# Mutating a minibinder against a bacterial STAS/SEC14 domain-containing protein

The target is a bacterial STAS/SEC14 domain-containing protein.

Target sequence: MAIAFNYIVENDLFRVKASGKDENLEEVNAYGMVIIKAALDHGSVRVLCDESCLEYSLGTIDTFESARFISQHAPKIAKIAILCRAEDFDTAIFWETVAVNRGLQVRVFNRADKAEEWLNIS

Starting binder, a 66-residue minibinder: NKLSPEEEEDRKERLKIRKKGLKLMKELKKRSIEAAKKSEEGRKTYEKNKDIFKEYEKIAKAALAQ

A model of the two together, with the target as the first chain:
């Protein structure tokens, strides 16, 4: 099963809903680039990436590489919340650690209310 | 400036998880070095990844200080 996703734009907020399973680095990076380009095309400065139905299965090295790749391409002025499954939270924090060190305004969550609060969606 | 009890617990949980990530990366590095001693494929994999090990240790130390 691959990554399936869709998005909607609400003013300056870009919402993504993703599902399935991240099976390899190439697929993850391709998914990320589509989201980045779409958010940039719409001028979105707040991104809520709901991956709570997406199973994380990349190994540790590929997770690092994903964070490095996305950090190279994502706009640094955007504020990005990523919502993941509770069982994937440790992996998500690892990814966040790399991405934040590389300059992204990103934070991962395993609770939707906290992700929305962080983005000031109320 | 003071974190709420909920915010303080979240901070502690995230710090604990980051410490686990650093430990995991150090273990992966150790295994990669051991594999490098056993085969040409292991050596090539270690050489490919050694900069990642080095970078992550630096990043994790910085994140833990925050």
């Amino acid at each position: 099963m691959a990554i399936a996703f869709n998005y909607i734009v609400e003013n300056d907020l870009f919402r993504v809903k993703a599902s399935g399973k991240d099976e390899n680095l190439e697929e993850v990076n391709a998914y990320g680039m589509v989201i980045i380009k779409a958010a940039l095309d719409h001028g979105s400065v707040r991104v809520l990436c709901d991956e709570s139905c997406l199973e994380y299965s990349l190994g540790t090295i590929d997770t690092f590489e994903s964070a490095r790749f996305i950090s190279q391409h994502a706009p640094k002025i955007a504020k990005i919340a990523i919502l993941c499954r509770a069982e994937d939270f440790d992996t998500a924090i690892f990814w966040e650690t790399v991405a934040v060190n590389r300059g992204l305004q990103v934070r991962v969550f395993n609770r939707a209310d906290k992700a929305e609060e962080w983005l000031n969606i109320s | 400036n003071k974190l709420s009890p909920e915010e303080e617990e979240d901070r502690k949980e995230r710090l604990k998880i980051r410490k686990k990530g650093l430990k995991l990366m150090k273990e992966l590095k150790k295994r990669s070095i051991e594999a490098a001693k056993k085969s040409e494929e292991g050596r090539k994999t270690y050489e490919k990844n050694k900069d990642i090990f080095k970078e992550y240790e630096k990043i994790a130390k910085a994140a833990l200080a925050q």

All structures and binding effects described here come from computation, not from experiment.

1. Binder R14, in helix 1, packs against target I93 and R107, forms a salt bridge with E96 and hydrogen-bonds to the V108 backbone. True or false: R14K is predicted to bind less tightly than the parent, meaning the best design so far?

Result: True. Lysine keeps the I93 contact and the salt bridge, but loses the backbone bond and the packing on R107, whose like charge remains close. Arginine's broad guanidinium group probably supplies more than charge here.

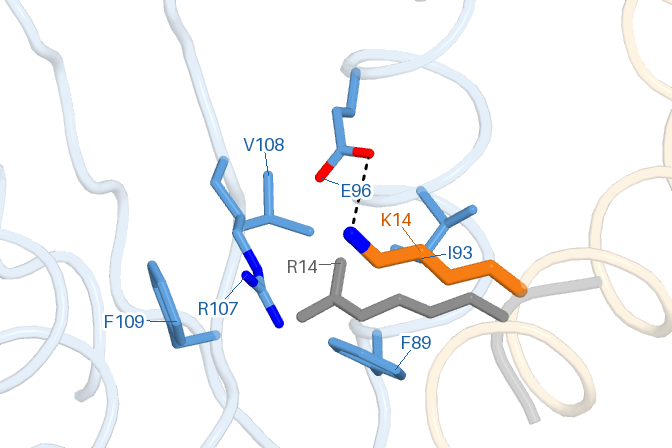
R14K near target I93, E96, R107 and V108, with the old side chain gray, the new one orange and target residues blue. The close-ups each come from a single predicted structure, whose polar contacts are dashed; the text follows the consensus of the predictions, so the two can differ.

2. Binder E55, in helix 2, lies against target F64 and forms salt bridges with R68 and R102. What is the predicted effect of E55F on binding?

Result: Negative. Phenylalanine packs on F64 and R102 but cannot form salt bridges. A bulky nonpolar ring may be a poor fit for this charged patch.

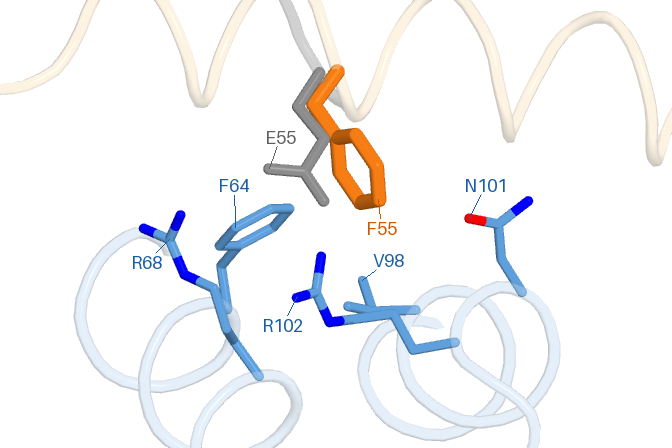
E55F with target F64, R68 and R102.

3. Binder I17, in helix 1, rests on target F89, D90 and I93. Imagine a variant differing from the parent only by I17F: how would its predicted affinity compare?

Result: Comparable, so the parent stays. The ring touches the same residues, suggesting room for a larger nonpolar group. Contacts shift elsewhere: binder E13 reaches target F89, for example, while binder R18 loses its salt bridge to target E96.

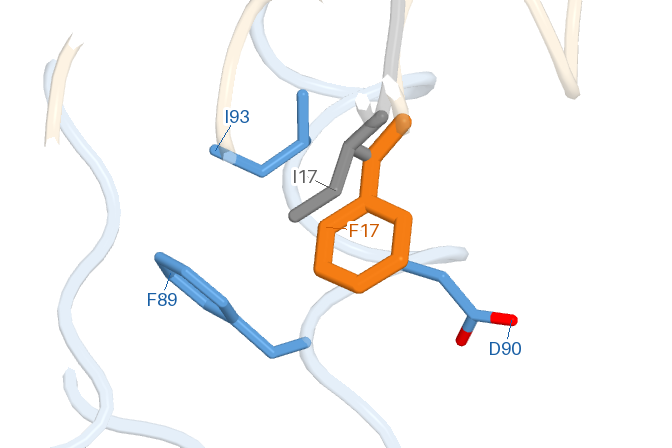
I17F with target F89, D90 and I93.

4. Binder A63, near the end of helix 2, only grazes target T97. True or false: A63N is predicted to bind less tightly than the parent?

Result: False; binding is roughly equal. Asparagine also just brushes T97, so its amide seems to find little to do.

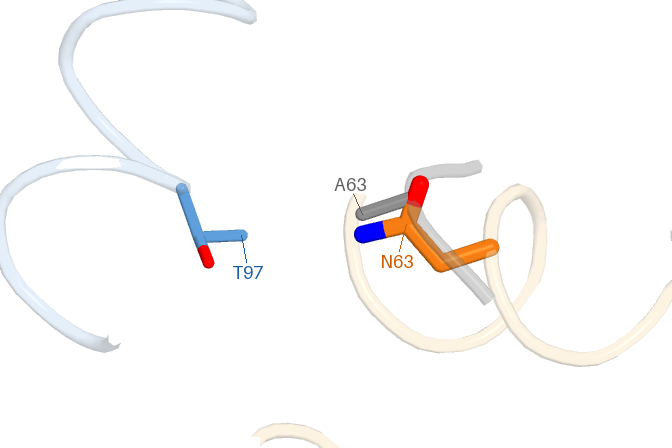
A63N beside target T97.

5. Binder I17 covers target F89, D90 and I93. What does I17V do to predicted binding?

Result: Weakens it. Valine, shorter by one carbon, still meets D90 and I93 but no longer packs on F89. The lost nonpolar contact is the likely cost.

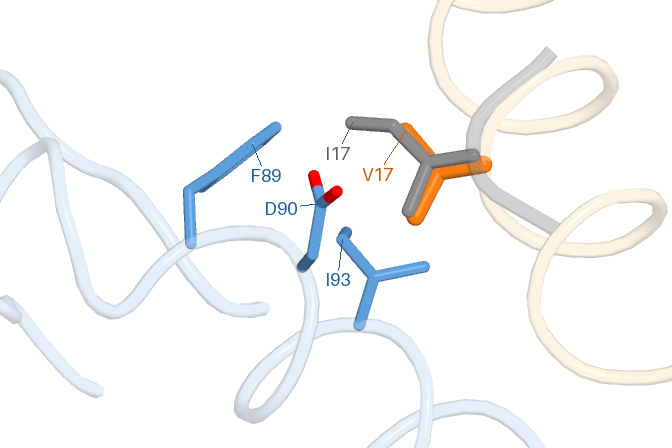
I17V with target F89, D90 and I93.

6. Binder E6, early in helix 1, forms salt bridges with target R111 and K114. If the only mutation is E6W, how does the computed affinity compare with the parent's?

Result: It is roughly unchanged. Tryptophan gives up the salt bridges and lies against K114. These charge pairs may be worth little, as is common where water competes for them.

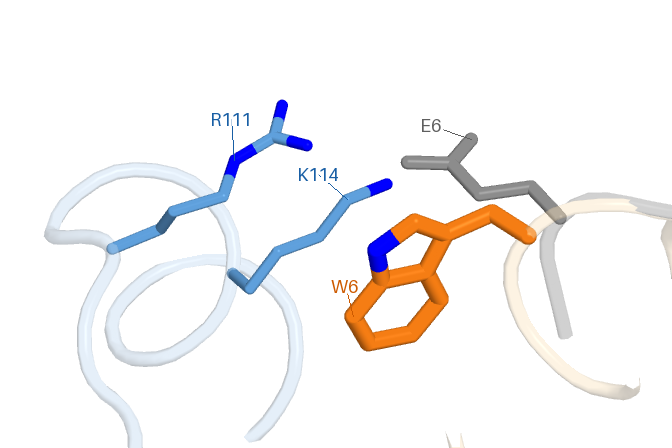
E6W with target R111 and K114.

7. Binder R14 engages target I93, E96, R107 and the V108 backbone. True or false: R14Q is expected to bind less tightly than the parent?

Result: True. Glutamine retains only the packing on I93. Removing the like charge beside R107 apparently cannot make up for losing the E96 salt bridge and the backbone bond.

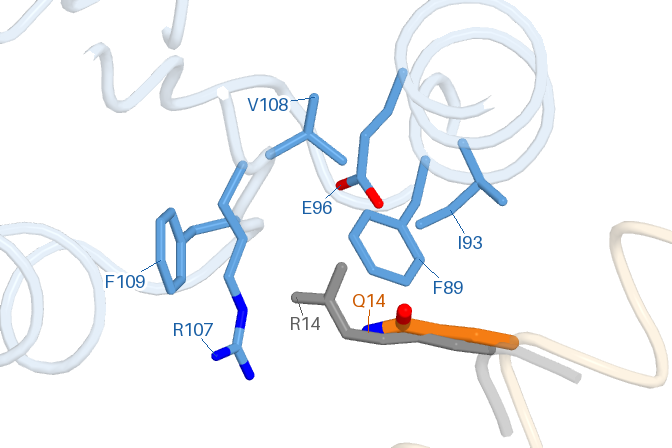
R14Q with target I93, E96, R107 and V108.

8. Binder A62, late in helix 2, has no lasting contact with the target. What is the modelled effect of A62Q on binding?

Result: Neutral. Glutamine just reaches target N101, probably too lightly to matter. Binder E55 loses its salt bridge to target R68 at no evident net cost.

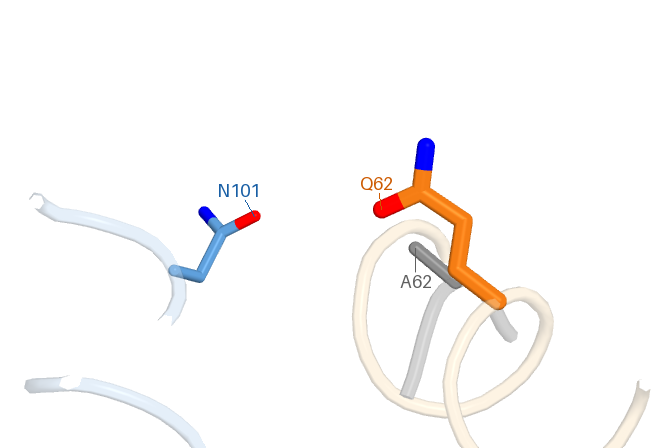
A62Q beside target N101.

9. Binder E6 pairs with target R111 and K114. Suppose the parent takes only E6D: how would the predicted affinity compare?

Result: About the same. The shorter aspartate keeps the charge but makes no steady target contact. As with tryptophan, binder D51 gains a salt bridge to target R68 while binder E55 loses its own. Position 6 appears to contribute little.

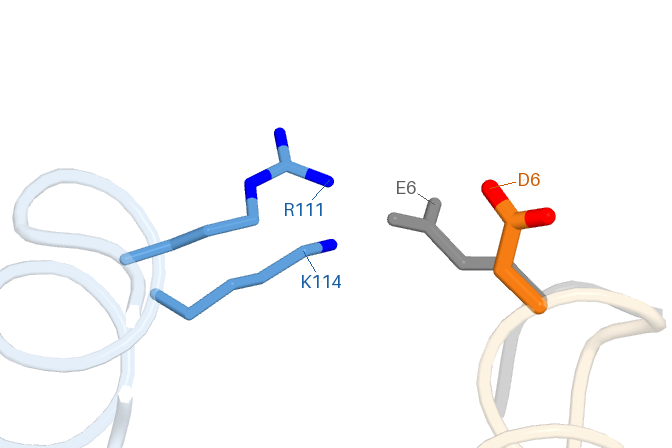
E6D with target R111 and K114.

10. Binder R14 reaches past target I93 to E96, R107 and V108. True or false: R14V binds less tightly than the parent in the prediction?

Result: True. Valine touches only I93, and binder D10 also loses its salt bridge to target R107. Lysine, glutamine and valine all lack the bond to the V108 backbone, which suggests that arginine's reach and hydrogen bonding matter.

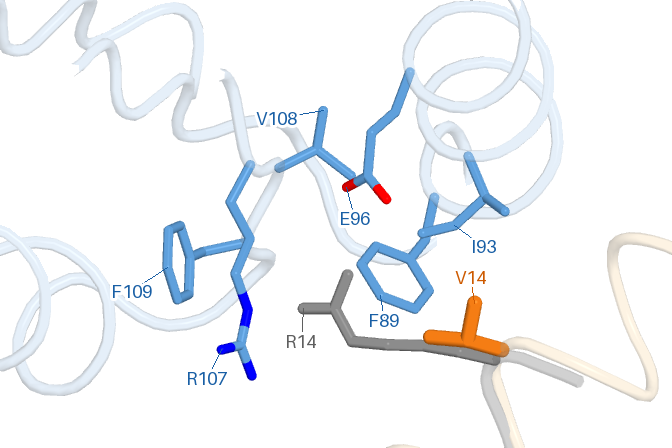
R14V with target I93, E96, R107 and V108.

11. Binder I17 offers a nonpolar side chain to target F89, D90 and I93. What is the expected effect of I17H on binding?

Result: Negative. Histidine keeps these contacts and adds a hydrogen bond to D90. Since phenylalanine is tolerated, polarity is a likelier problem than size: the new bond may not repay the cost of stripping water from the ring.

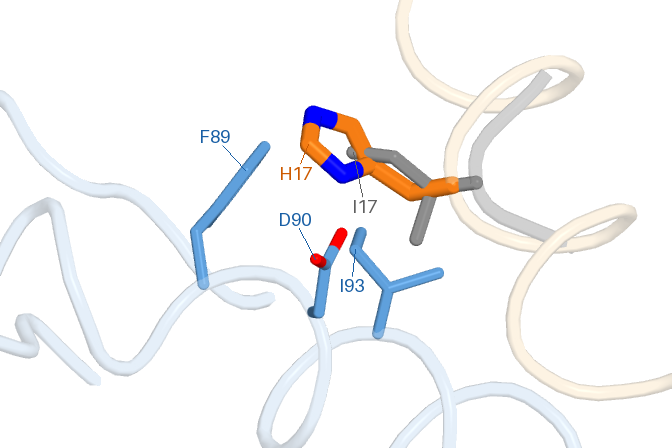
I17H with target F89, D90 and I93.

12. Binder I52, in helix 2, packs against target I61, F64 and E65. Picture the parent with I52E alone: how would its predicted affinity compare?

Result: Far lower. Glutamate still touches F64 but leaves I61 and E65, forming salt bridges with target R68 and R102, while binder E55 loses its link to R68. The new charge pairs seem a poor exchange for hydrophobic packing.

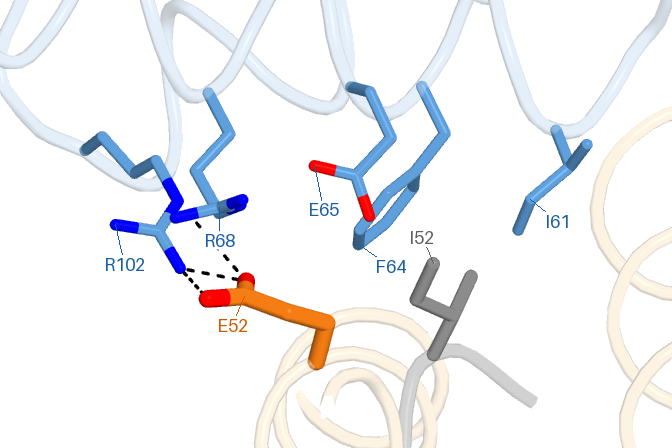
I52E with target I61, F64, E65, R68 and R102.

13. Binder L24, in helix 1, leans on target T60. True or false: L24Q is predicted to bind less tightly than the parent?

Result: False; it is predicted to bind more tightly, and this variant becomes the parent. Glutamine makes no steady target contact, while binder L28 and N49 gain packing on target I61. The helices may settle better without the leucine, though the contacts do not clearly explain the gain.

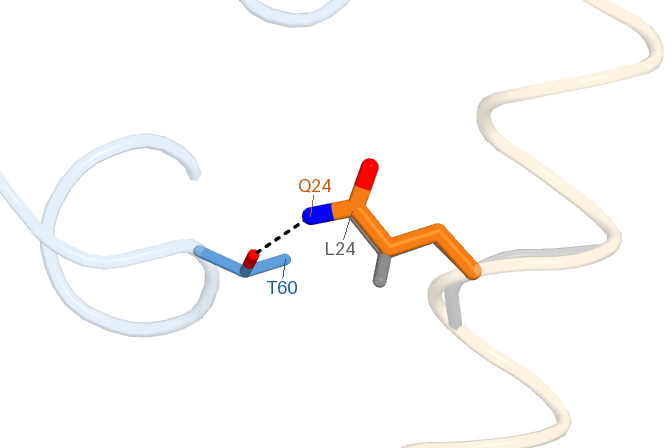
L24Q beside target T60.

14. In the new parent, binder I52 still sits against target I61, F64 and E65. What is the predicted effect of I52S on binding, in brief?

Result: Strongly negative. Serine touches F64 and hydrogen-bonds to E65, but loses I61. Charged and neutral polar replacements both give up that contact, so the site probably needs a substantial hydrophobic side chain.

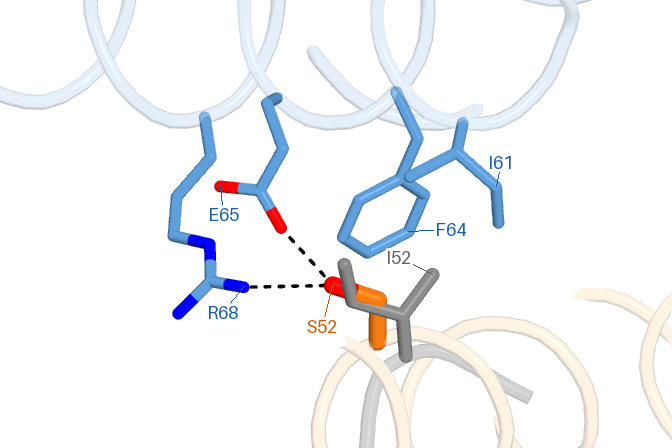
I52S with target I61, F64, E65 and R68.

15. Binder G21, in helix 1, has no side chain and no persistent target contact. Imagine adding only G21N to the parent: how would the computed affinity compare?

Result: Higher, and G21N is carried forward alongside L24Q. Asparagine hydrogen-bonds to the backbone of target D90 and packs on F94, although binder R18 loses its hydrogen bond to target T97. The side chain likely fills an empty space while finding a partner for its amide.

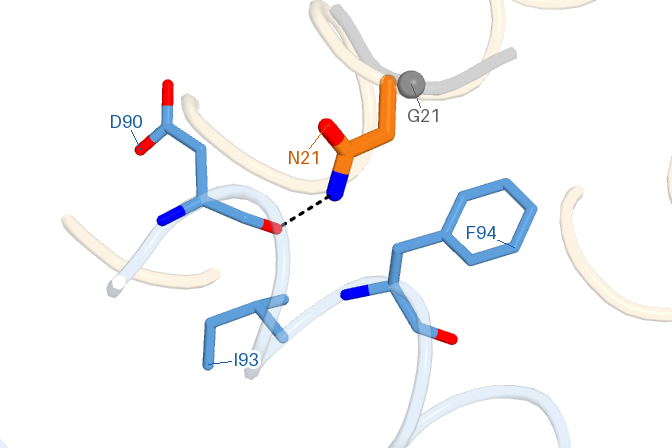
G21N with target D90, I93 and F94.

16. Binder E55 touches target F64 and pairs with R68 and R102. True or false: E55D is expected to bind less tightly than the parent?

Result: False; binding is roughly equal, and the parent stays. Aspartate keeps the F64 contact without the salt bridges. Their loss alone is therefore unlikely to explain the E55F result, which may reflect the ring's bulk or the removal of negative charge near the arginines.

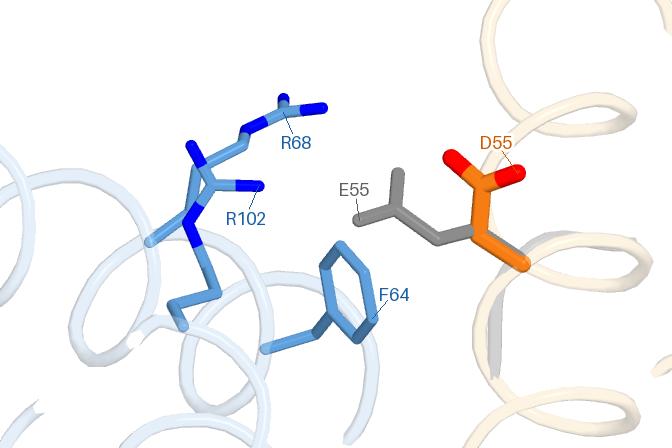
E55D with target F64, R68 and R102.

17. Binder L28, in helix 1, packs on target T60 and I61. What is the modelled effect of L28E on binding?

Result: Neutral. Glutamate trades that packing for a hydrogen bond to T60. This spot seems to accept either kind of contact, as suits a threonine with both methyl and hydroxyl groups.

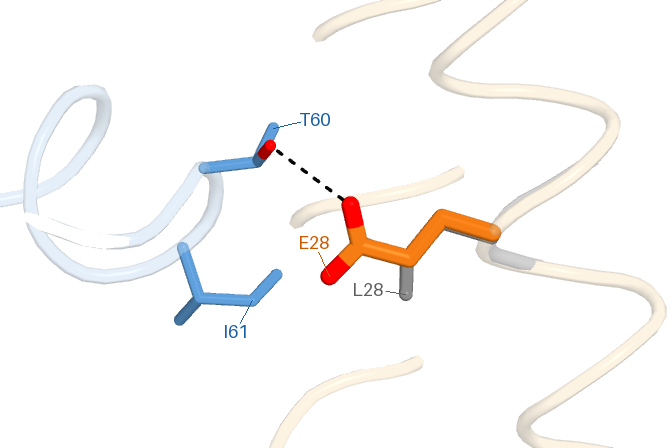
L28E with target T60 and I61.

18. Binder A60, in helix 2, lightly brushes target T97. With A60G as the sole mutation, how would predicted affinity compare with the parent's?

Result: Roughly unchanged. Glycine loses the contact, and binder Y56 now packs on target T97. The alanine's methyl group probably adds little.

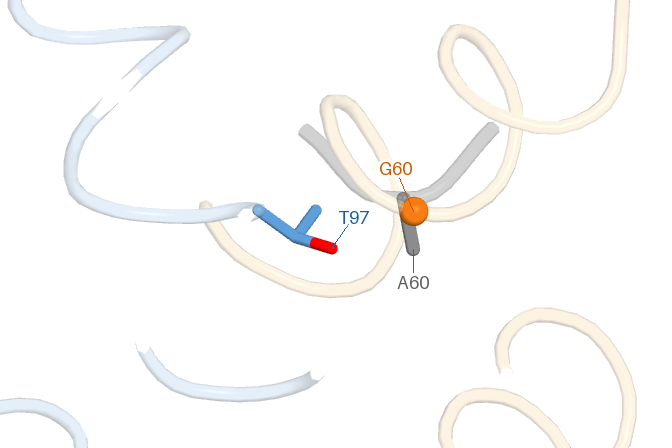
A60G beside target T97.

19. Binder K2, in the loop before helix 1, makes no regular contact with the target. True or false: K2N is predicted to bind less tightly than the parent?

Result: False; binding is about equal, and the parent stays. Asparagine also stays clear of the target, which likely explains the lack of effect.

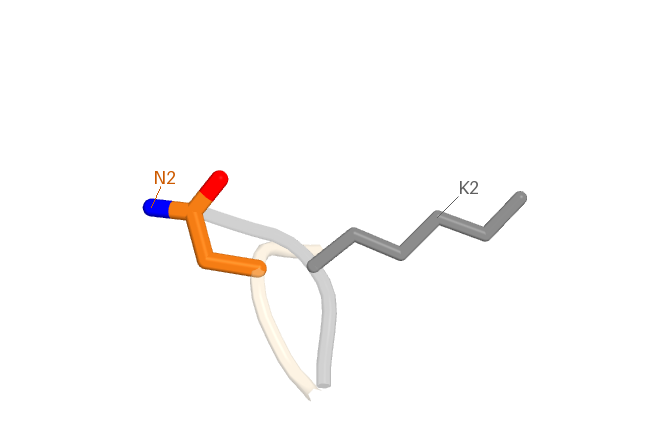
K2N, with no target residue close enough to draw.

The best design overall is G21N+L24Q. It is predicted to bind far better than the starting binder, and its interface is modelled with confidence.

Final sequence: NKLSPEEEEDRKERLKIRKKNLKQMKELKKRSIEAAKKSEEGRKTYEKNKDIFKEYEKIAKAALAQ

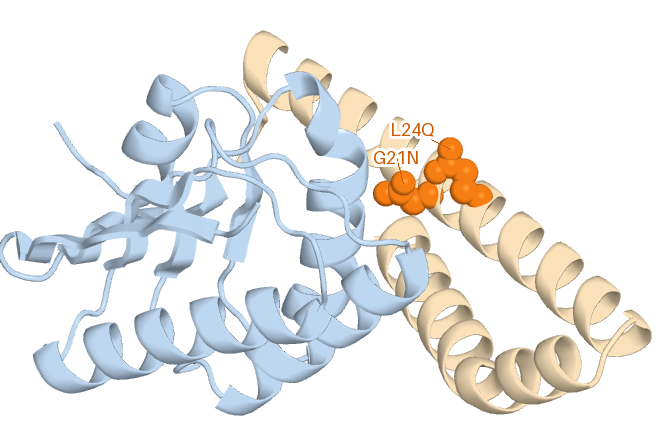
The final complex, with the target pale blue, the binder pale orange and the side chains that differ from the start as orange spheres.

What does this target want from a binder? In helix 1, the predictions favor arginine at 14, linking target E96 and the V108 backbone, and a nonpolar side chain at 17 large enough to reach target F89, either isoleucine or phenylalanine. They prefer asparagine to glycine at 21, against target D90 and F94, and glutamine to leucine at 24. In helix 2, they favor hydrophobic isoleucine at 52, on target I61 and F64, and an acidic residue at 55. Binder M25, F53, Y56 and I59 add further packing, though their importance is untested. Positions 2, 6, 28, 60, 62 and 63 tolerate the mutations tried.

The predictions argue most strongly against polar or charged residues at 52, and also against replacing R14, shrinking I17 or making it polar, and placing phenylalanine at 55. At 17 and 52, a new hydrogen bond or salt bridge is not predicted to make up for a well-fitted nonpolar side chain.